Target, a DUF4367 domain-containing protein from Paenibacillus: MLVSPGIKEYSSLQELVAGIGFEVTDIGGIPFEVEDTSYFSIGVETAQIRYSGANNSLTFRISPGTNDNSGNYEEYGDANIIQIGNEQATIKGNQGKYELAIWNSQGFSYSLSLKKGVSEEELLSMIKSVR

Starting binder, a 116-residue nanobody: QVQLVESGGGLVQPRGSLRLSCAASGFTFSRFKMSWYRQAPGKEREMVSTILPRDGSTNYSDSVKGRFTISRDNAKNTVYLHMNSLKPEDTAVYYCNAGPGENGPWGQGTQVTVSS

The predicted pose of the binder on its target:
Amino acid sequence: MLVSPGIKEYSSLQELVAGIGFEVTDIGGIPFEVEDTSYFSIGVETAQIRYSGANNSLTFRISPGTNDNSGNYEEYGDANIIQIGNEQATIKGNQGKYELAIWNSQGFSYSLSLKKGVSEEELLSMIKSVR
Amino acid sequence: QVQLVESGGGLVQPRGSLRLSCAASGFTFSRFKMSWYRQAPGKEREMVSTILPRDGSTNYSDSVKGRFTISRDNAKNTVYLHMNSLKPEDTAVYYCNAGPGENGPWGQGTQVTVSS
């Protein structure tokens, strides 16, 4: 028995919010030129925004609850926990370039995944842009 | 645990008014879309009104536009439905919902009866 999650694309952030039924905001501080932004829901609980550029892309996910929503189980050479106010983010990557961030805030689970790693400072800036 | 509790239903004469309330707990109320649905006997549950998080944009079914007003108070974790110019056709159990509708949590409902 297989259950496939439904993936639905939306024409705008506002349409995604209306469809998924909870607040979703765009990410700030993206350290590459964004050429395309697309909005999705995955199943009934996960909002996804994908930011694509010429040489990198960023997948941002938001879900209610505390479960890791990234879908990324890869092993990384660097894994750190960083403090953001009263909350913590797990960041993962290799040799000072980070490709994954996972954190919880105010009853929601968040993840950022990048095709190419970015500096800790760049990753932190993006995490802080999300309320 | 998530809880939605509707109140304010009752018996009212045509052209009368009622205010329904839905008290919410167990989740971050201000970040969710809140909705009212209703179900009349023998009919399918239908959307009445929605109110989005953040910008508070509202939507109404055609059958209630101009007569009903949805609002929310994030400080009290409460969503309201102000019903004016009530008609016998508005008789139904009214349900509060959080999230995307059929997949989000539901309250137990409150009966509104408009006498003819």
């Amino acid at each position: 028995m297989l259950v496939s999650p439904g993936i639905k694309e939306y024409s705008s952030l506002q349409e995604l919010v209306a469809g998924i039924g909870f607040e979703v905001t765009d990410i700030g501080g993206i350290p590459f030129e964004v050429e395309d932004t697309s909005y999705f829901s995955i199943g009934v609980e996960t909002a996804q925004i994908r930011y694509s550029g010429a040489n990198n892309s960023l997948t941002f996910r938001i879900s209610p609850g505390t479960n890791d929503n990234s879908g990324n189980y890869e092993e990384y050479g660097d894994a750190n926990i960083i403090q953001i106010g009263n909350e913590q983010a797990t960041i993962k990557g290799n040799q000072g370039k980070y490709e994954l961030a996972i954190w919880n805030s105010q009853g929601f689970s968040y993840s950022l995944s990048l095709k190419k790693g970015v500096s800790e400072e760049e990753l932190l800036s993006m995490i802080k842009s999300v309320r | 645990q998530v809880q939605l509790v509707e109140s304010g239903g009752g018996l009212v004469q045509p052209r009368g008014s009622l205010r329904l309330s839905c008290a919410a707990s167990g989740f971050t109320f201000s970040r969710f879309k809140m909705s009212w649905y209703r179900q009349a006997p023998g009919k399918e549950r239908e959307m009445v009104s929605t109110i989005l998080p953040r910008d508070g944009s509202t939507n109404y079914s055609d059958s209630v536009k101009g007569r009903f007003t949805i609002s929310r108070d994030n400080a009290k974790n409460t969503v309201y439905l102000h019903m004016n110019s009530l008609k016998p056709e508005d008789t139904a159990v009214y349900y509060c919902n959080a999230g995307p509708g059929e997949n989000g949590p539901w309250g137990q409902g409150t009966q509104v009866t408009v006498s003819s």

The site centres on a target loop, Gly21 to Glu23. Flanking it are a helix carrying Val17 and Ala18, a strand surface formed by Pro64, Phe108 and Tyr110, and loops carrying Val44, Gln106 and Gly107. The nanobody's CDR1 pairs its backbone with that of the central loop, CDR2 meets the helix and Glu23, and CDR3 reaches Val44.

Numbering is sequential along each chain, not by an antibody scheme. Every structure and binding effect described here is a computational prediction rather than a measurement.

## Mutant 1: T28Y

In CDR1, Thr28 hydrogen-bonds to the backbone of target Gln106. With tyrosine in its place, the mutant scores above the starting design and becomes the parent sequence. Tyr28 gives up the hydrogen bond and lies against Gln106 and Gly107, while binder Asn103 loosens its contact with target Val44. Glycine leaves the backbone exposed, which probably suits a flat ring.

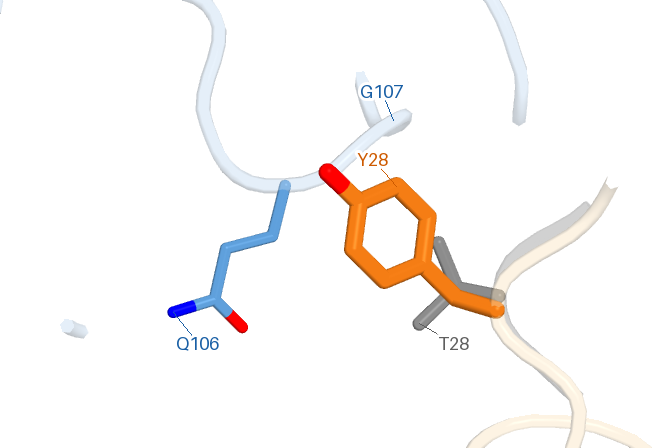
T28Y beside target Gln106 and Gly107, with the old side chain gray, the new one orange and the target residues blue. Only one of the repeated predictions is pictured each time, with dashes for its possible hydrogen bonds; the discussion ignores those that don't recur across predictions.

## Mutant 2: N103Q

Asn103 in CDR3 now only grazes target Val44, and glutamine lengthens it by a methylene. The ranking hardly moves, so asparagine stays. Gln103 finds no lasting partner, and a new hydrogen bond from binder Ser57 to target Gln14 brings no evident net gain.

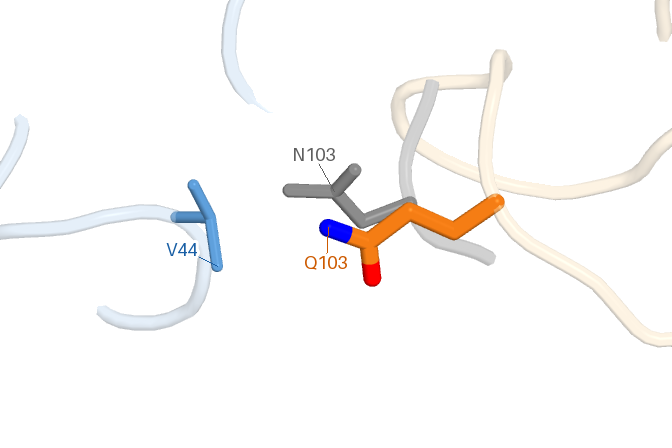
N103Q with target Val44.

## Mutant 3: F32Y/D55T

Phe32 in CDR1 sits against target Phe22, Pro64 and Phe108, whereas Asp55 in CDR2 has no consistent contact. The double mutant is predicted to bind more tightly, and both substitutions enter the parent sequence.

Tyr32 keeps the phenylalanines but not Pro64, Thr55 brushes target Gln14, and binder Arg31 gains a hydrogen bond to target Gln106. The benefit could come from a resettled CDR1 or from removing a negative charge in CDR2; neither substitution is tested alone.

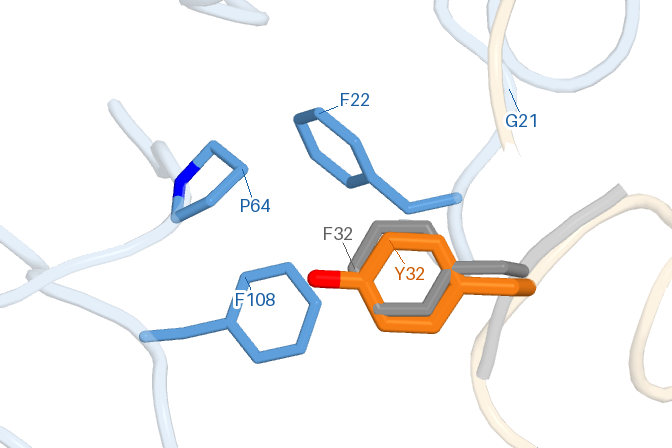
F32Y among target Gly21, Phe22, Pro64 and Phe108.

## Mutant 4: N103Y

Binder Asn103, by now without a stable target contact, is exchanged for tyrosine. This mutant scores about level with the parent sequence and is set aside. The ring does rest on target Val44, which suggests that packing from this position adds little.

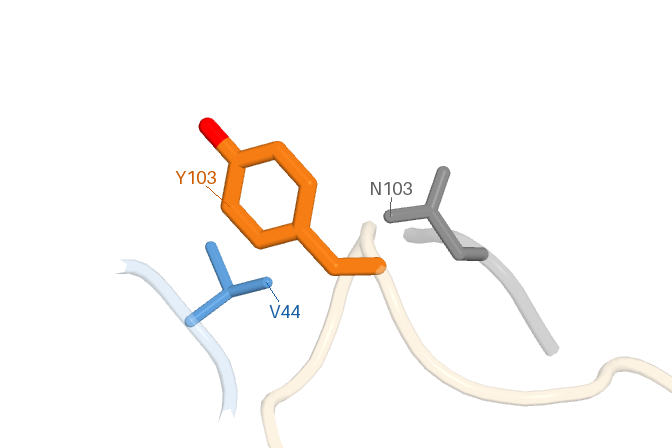
N103Y with target Val44.

## Mutant 5: P100N

Pro100 in CDR3 skims target Gly19, Ile20, Gly21 and Val44. Asparagine here ranks higher and is carried forward. Asn100 hydrogen-bonds to the Val44 backbone, while binder Arg31 loses some packing against target Glu23 but keeps its salt bridge. The likely advantage is an amide that can engage exposed backbone as proline's ring cannot, though altered loop flexibility may also contribute.

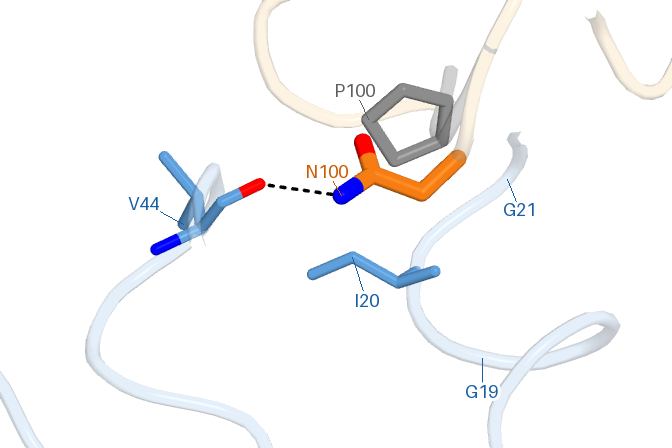
P100N near target Gly19, Ile20, Gly21 and Val44.

## Mutant 6: Y32I

Isoleucine replaces binder Tyr32, whose ring leans on target Phe22 and Phe108. The prediction is for weaker binding, and tyrosine stays. Ile32 makes only glancing contact with Gly21, Phe22 and Phe108. Hydrophobicity alone seems insufficient, since the shorter, branched side chain lacks the reach and flat face of a ring.

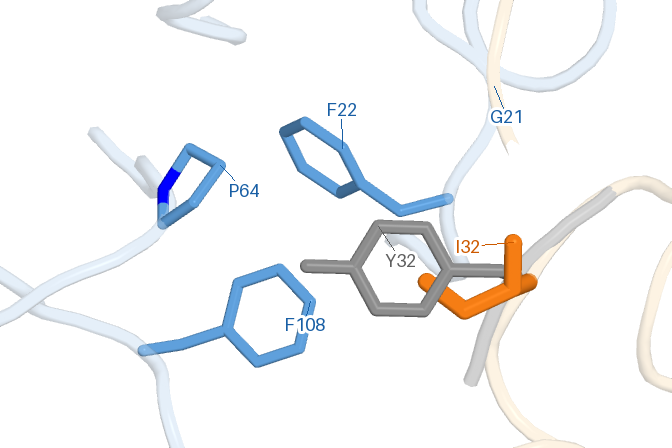
Y32I with target Gly21, Phe22, Pro64 and Phe108.

## Mutant 7: Y28E

Binder Tyr28 covers target Gln106 and Gly107. Changed to glutamate, it gives a mutant that scores below the parent sequence. Glu28 still meets Gln106 but leaves Gly107. A flexible, charged side chain probably covers this loop less well and costs more to draw out of water.

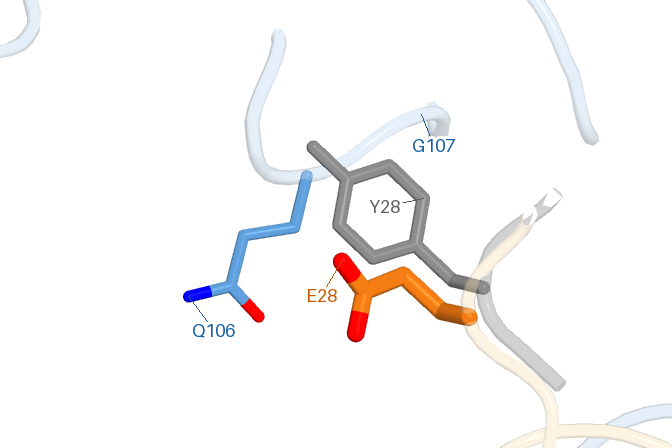
Y28E beside target Gln106 and Gly107.

## Mutant 8: Y28Q/R54Y

These substitutions alter binder Tyr28, over target Gln106 and Gly107, and Arg54 in CDR2, which lies against target Glu23 and forms a salt bridge with it. The mutant ranks far lower and is dropped.

Gln28 retains only Gln106, and Tyr54 touches Glu23 without being able to pair with its charge. Losing the salt bridge is a plausible cost, but it cannot be separated from losing the ring at position 28.

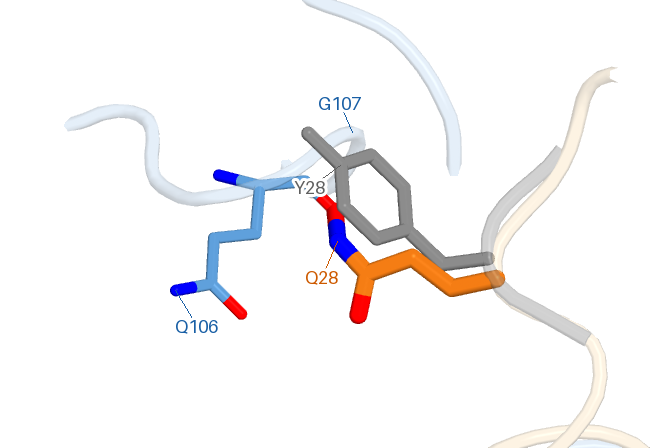
Y28Q beside target Gln106 and Gly107.

## Mutant 9: R31G

Arg31 in CDR1 holds target Glu23 through a salt bridge and a backbone-to-backbone hydrogen bond. It also hydrogen-bonds to Gln106 and Tyr110 and rests against Phe108. With glycine here, the nanobody is predicted to bind much more weakly, so arginine stays.

Of those contacts, only the backbone bond survives. Elsewhere, binder Tyr28 slips off target Gly107, and binder Asn100 moves its hydrogen bond from the backbone of Val44 to that of Gly19. The arginine side chain appears both to link several parts of the site and to steady the other contacts.

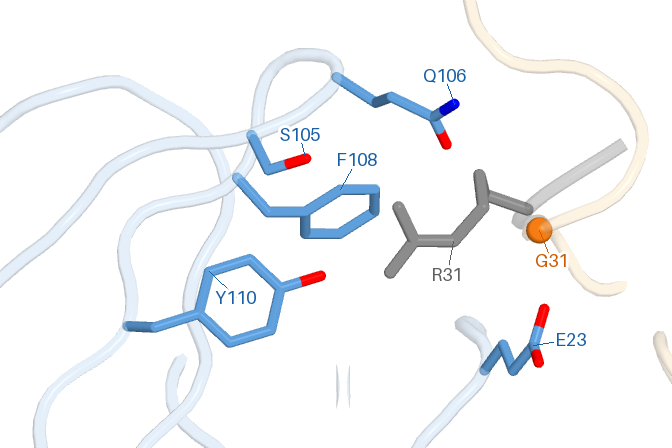
R31G with target Glu23, Ser105, Gln106, Phe108 and Tyr110.

## Mutant 10: Y28Q/R31V

Glutamine replaces binder Tyr28 at target Gln106 and Gly107, and valine replaces Arg31 among target Glu23, Gln106, Phe108 and Tyr110. The result scores far below the parent sequence. The mutant cannot be placed reliably on the target, so there are no new contacts to interpret. Valine cannot supply arginine's polar interactions, which may matter, although either substitution could contribute.

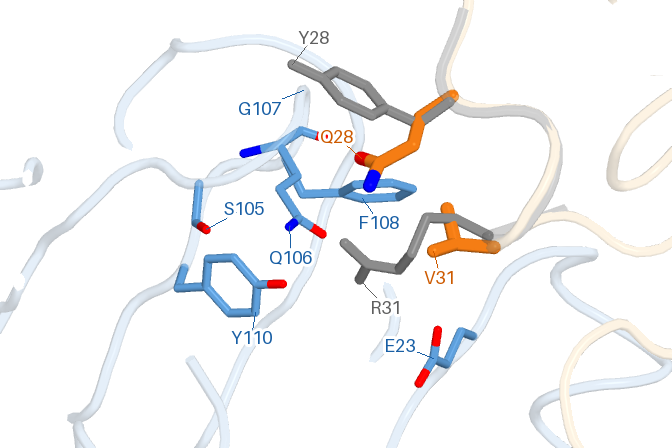
Y28Q/R31V laid onto the parent's pose, with target Glu23, Ser105, Gln106, Gly107, Phe108 and Tyr110.

## Mutant 11: N100H

Binder Asn100 hydrogen-bonds to the backbone of target Val44. Histidine in its place ranks lower and is not kept. His100 loses that bond and merely skirts Gly19, Ile20 and Gly21, although binder Arg31 regains its packing against target Glu23. Histidine can form hydrogen bonds too, so the difference is probably one of size and geometry.

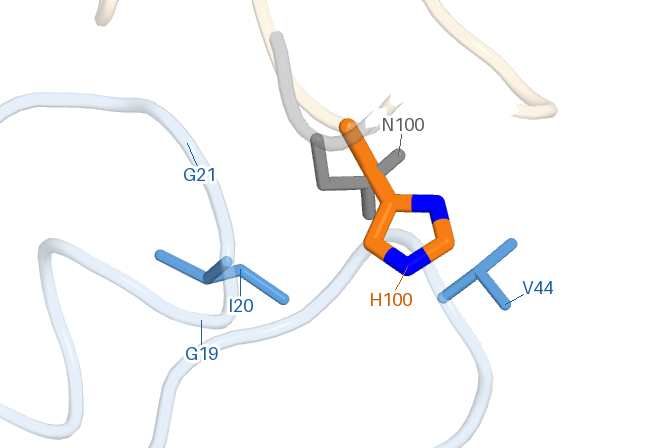
N100H near target Gly19, Ile20, Gly21 and Val44.

## Mutant 12: Y32V

Valine takes the place of binder Tyr32 against target Phe22 and Phe108. Predicted binding is far weaker than for the parent sequence. Val32 only just reaches Gly21 and Phe22 and misses Phe108 altogether. Taken with isoleucine, this suggests that the penalty grows as the side chain withdraws from the aromatic patch.

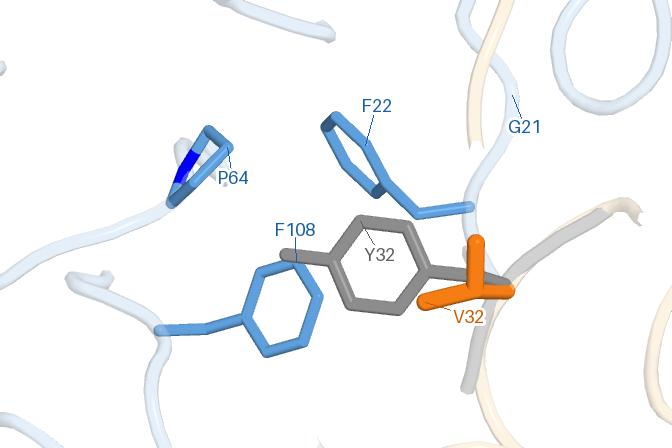
Y32V with target Gly21, Phe22, Pro64 and Phe108.

## Mutant 13: R31T/N100A

This pair shortens binder Arg31, the partner of target Glu23, Gln106, Phe108 and Tyr110, and removes the Asn100 amide at the target's Val44 backbone. It ranks much lower, and the parent sequence stands. No trustworthy arrangement of the complex emerges, so contacts cannot explain the drop. Earlier mutants make a cost at both positions plausible.

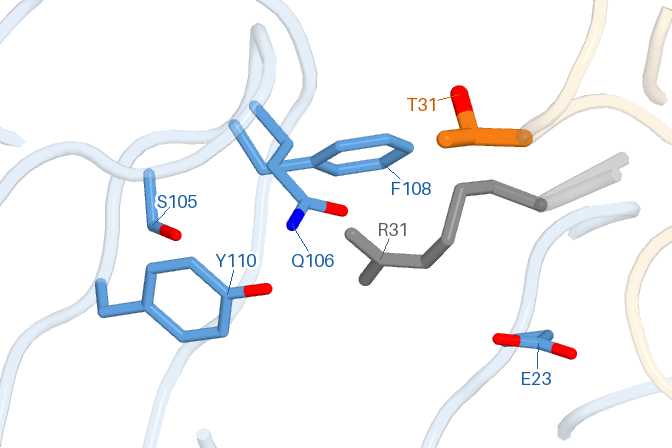
R31T with target Glu23, Ser105, Gln106, Phe108 and Tyr110.

## Mutant 14: Y28T

Binder Tyr28, lying across target Gln106 and Gly107, reverts to the original threonine. The reversion scores below the parent sequence and is discarded. Thr28 recovers its hydrogen bond to the Gln106 backbone, but broad ring contact still appears to be worth more, even after the intervening substitutions.

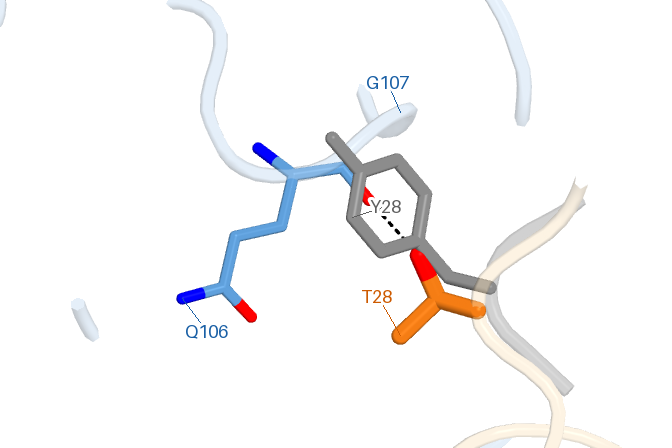
Y28T beside target Gln106 and Gly107.

## Mutant 15: L52F

Leu52 in CDR2 sits on Ala18 of the target helix. The phenylalanine mutant is predicted to bind more weakly, so leucine remains. Phe52 contacts Val17 as well as Ala18, so the contacts do not account for the loss. Perhaps the larger, stiffer side chain fits awkwardly against the helix.

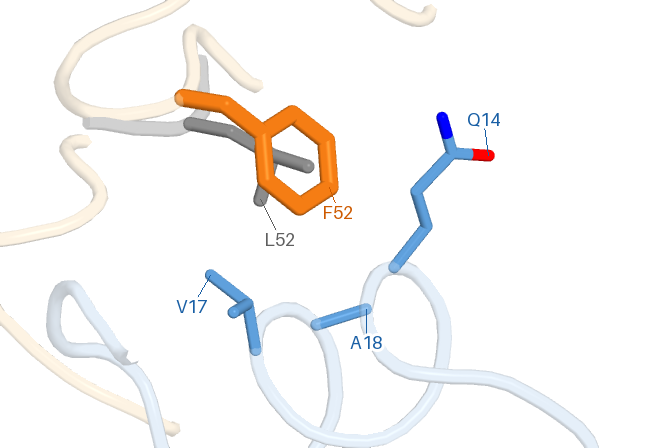
L52F with target Gln14, Val17 and Ala18.

## The final design

The best design carries T28Y/F32Y/D55T/P100N. It ranks far higher than the start, and its interface is predicted with confidence.

Final sequence: QVQLVESGGGLVQPRGSLRLSCAASGFYFSRYKMSWYRQAPGKEREMVSTILPRTGSTNYSDSVKGRFTISRDNAKNTVYLHMNSLKPEDTAVYYCNAGNGENGPWGQGTQVTVSS

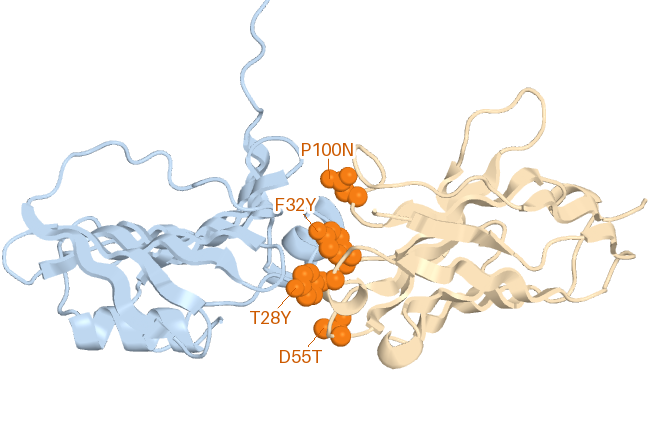
The final complex, with the target pale blue, the binder pale orange and the side chains that differ from the start as orange spheres.

## What this target wants

The predictions favor a binder anchored through CDR1. Position 31 calls for arginine, whose length and charged tip connect target Glu23 with Gln106, Phe108 and Tyr110; every mutant lacking it ranks far lower. Position 32 prefers an aromatic ring against target Phe22 and Phe108, and position 28 a tyrosine across Gln106 and Gly107. In CDR3, asparagine is favored at position 100, where it reaches the target's Val44 backbone, while position 103 is indifferent to the substitutions tried.

In CDR2, the predictions favor leucine at 52 and, less certainly, arginine at 54 as another charge partner for target Glu23. The separate value of binder Thr55 is unknown. Binder Lys33 and Pro53 engage the helix and central loop in both the starting and final models, but are never varied.

The changes to avoid, on these predictions, are stripping the side chain from position 31, putting short branched residues at 32, trading the ring at 28 for threonine or glutamate, and introducing phenylalanine at 52 or histidine at 100.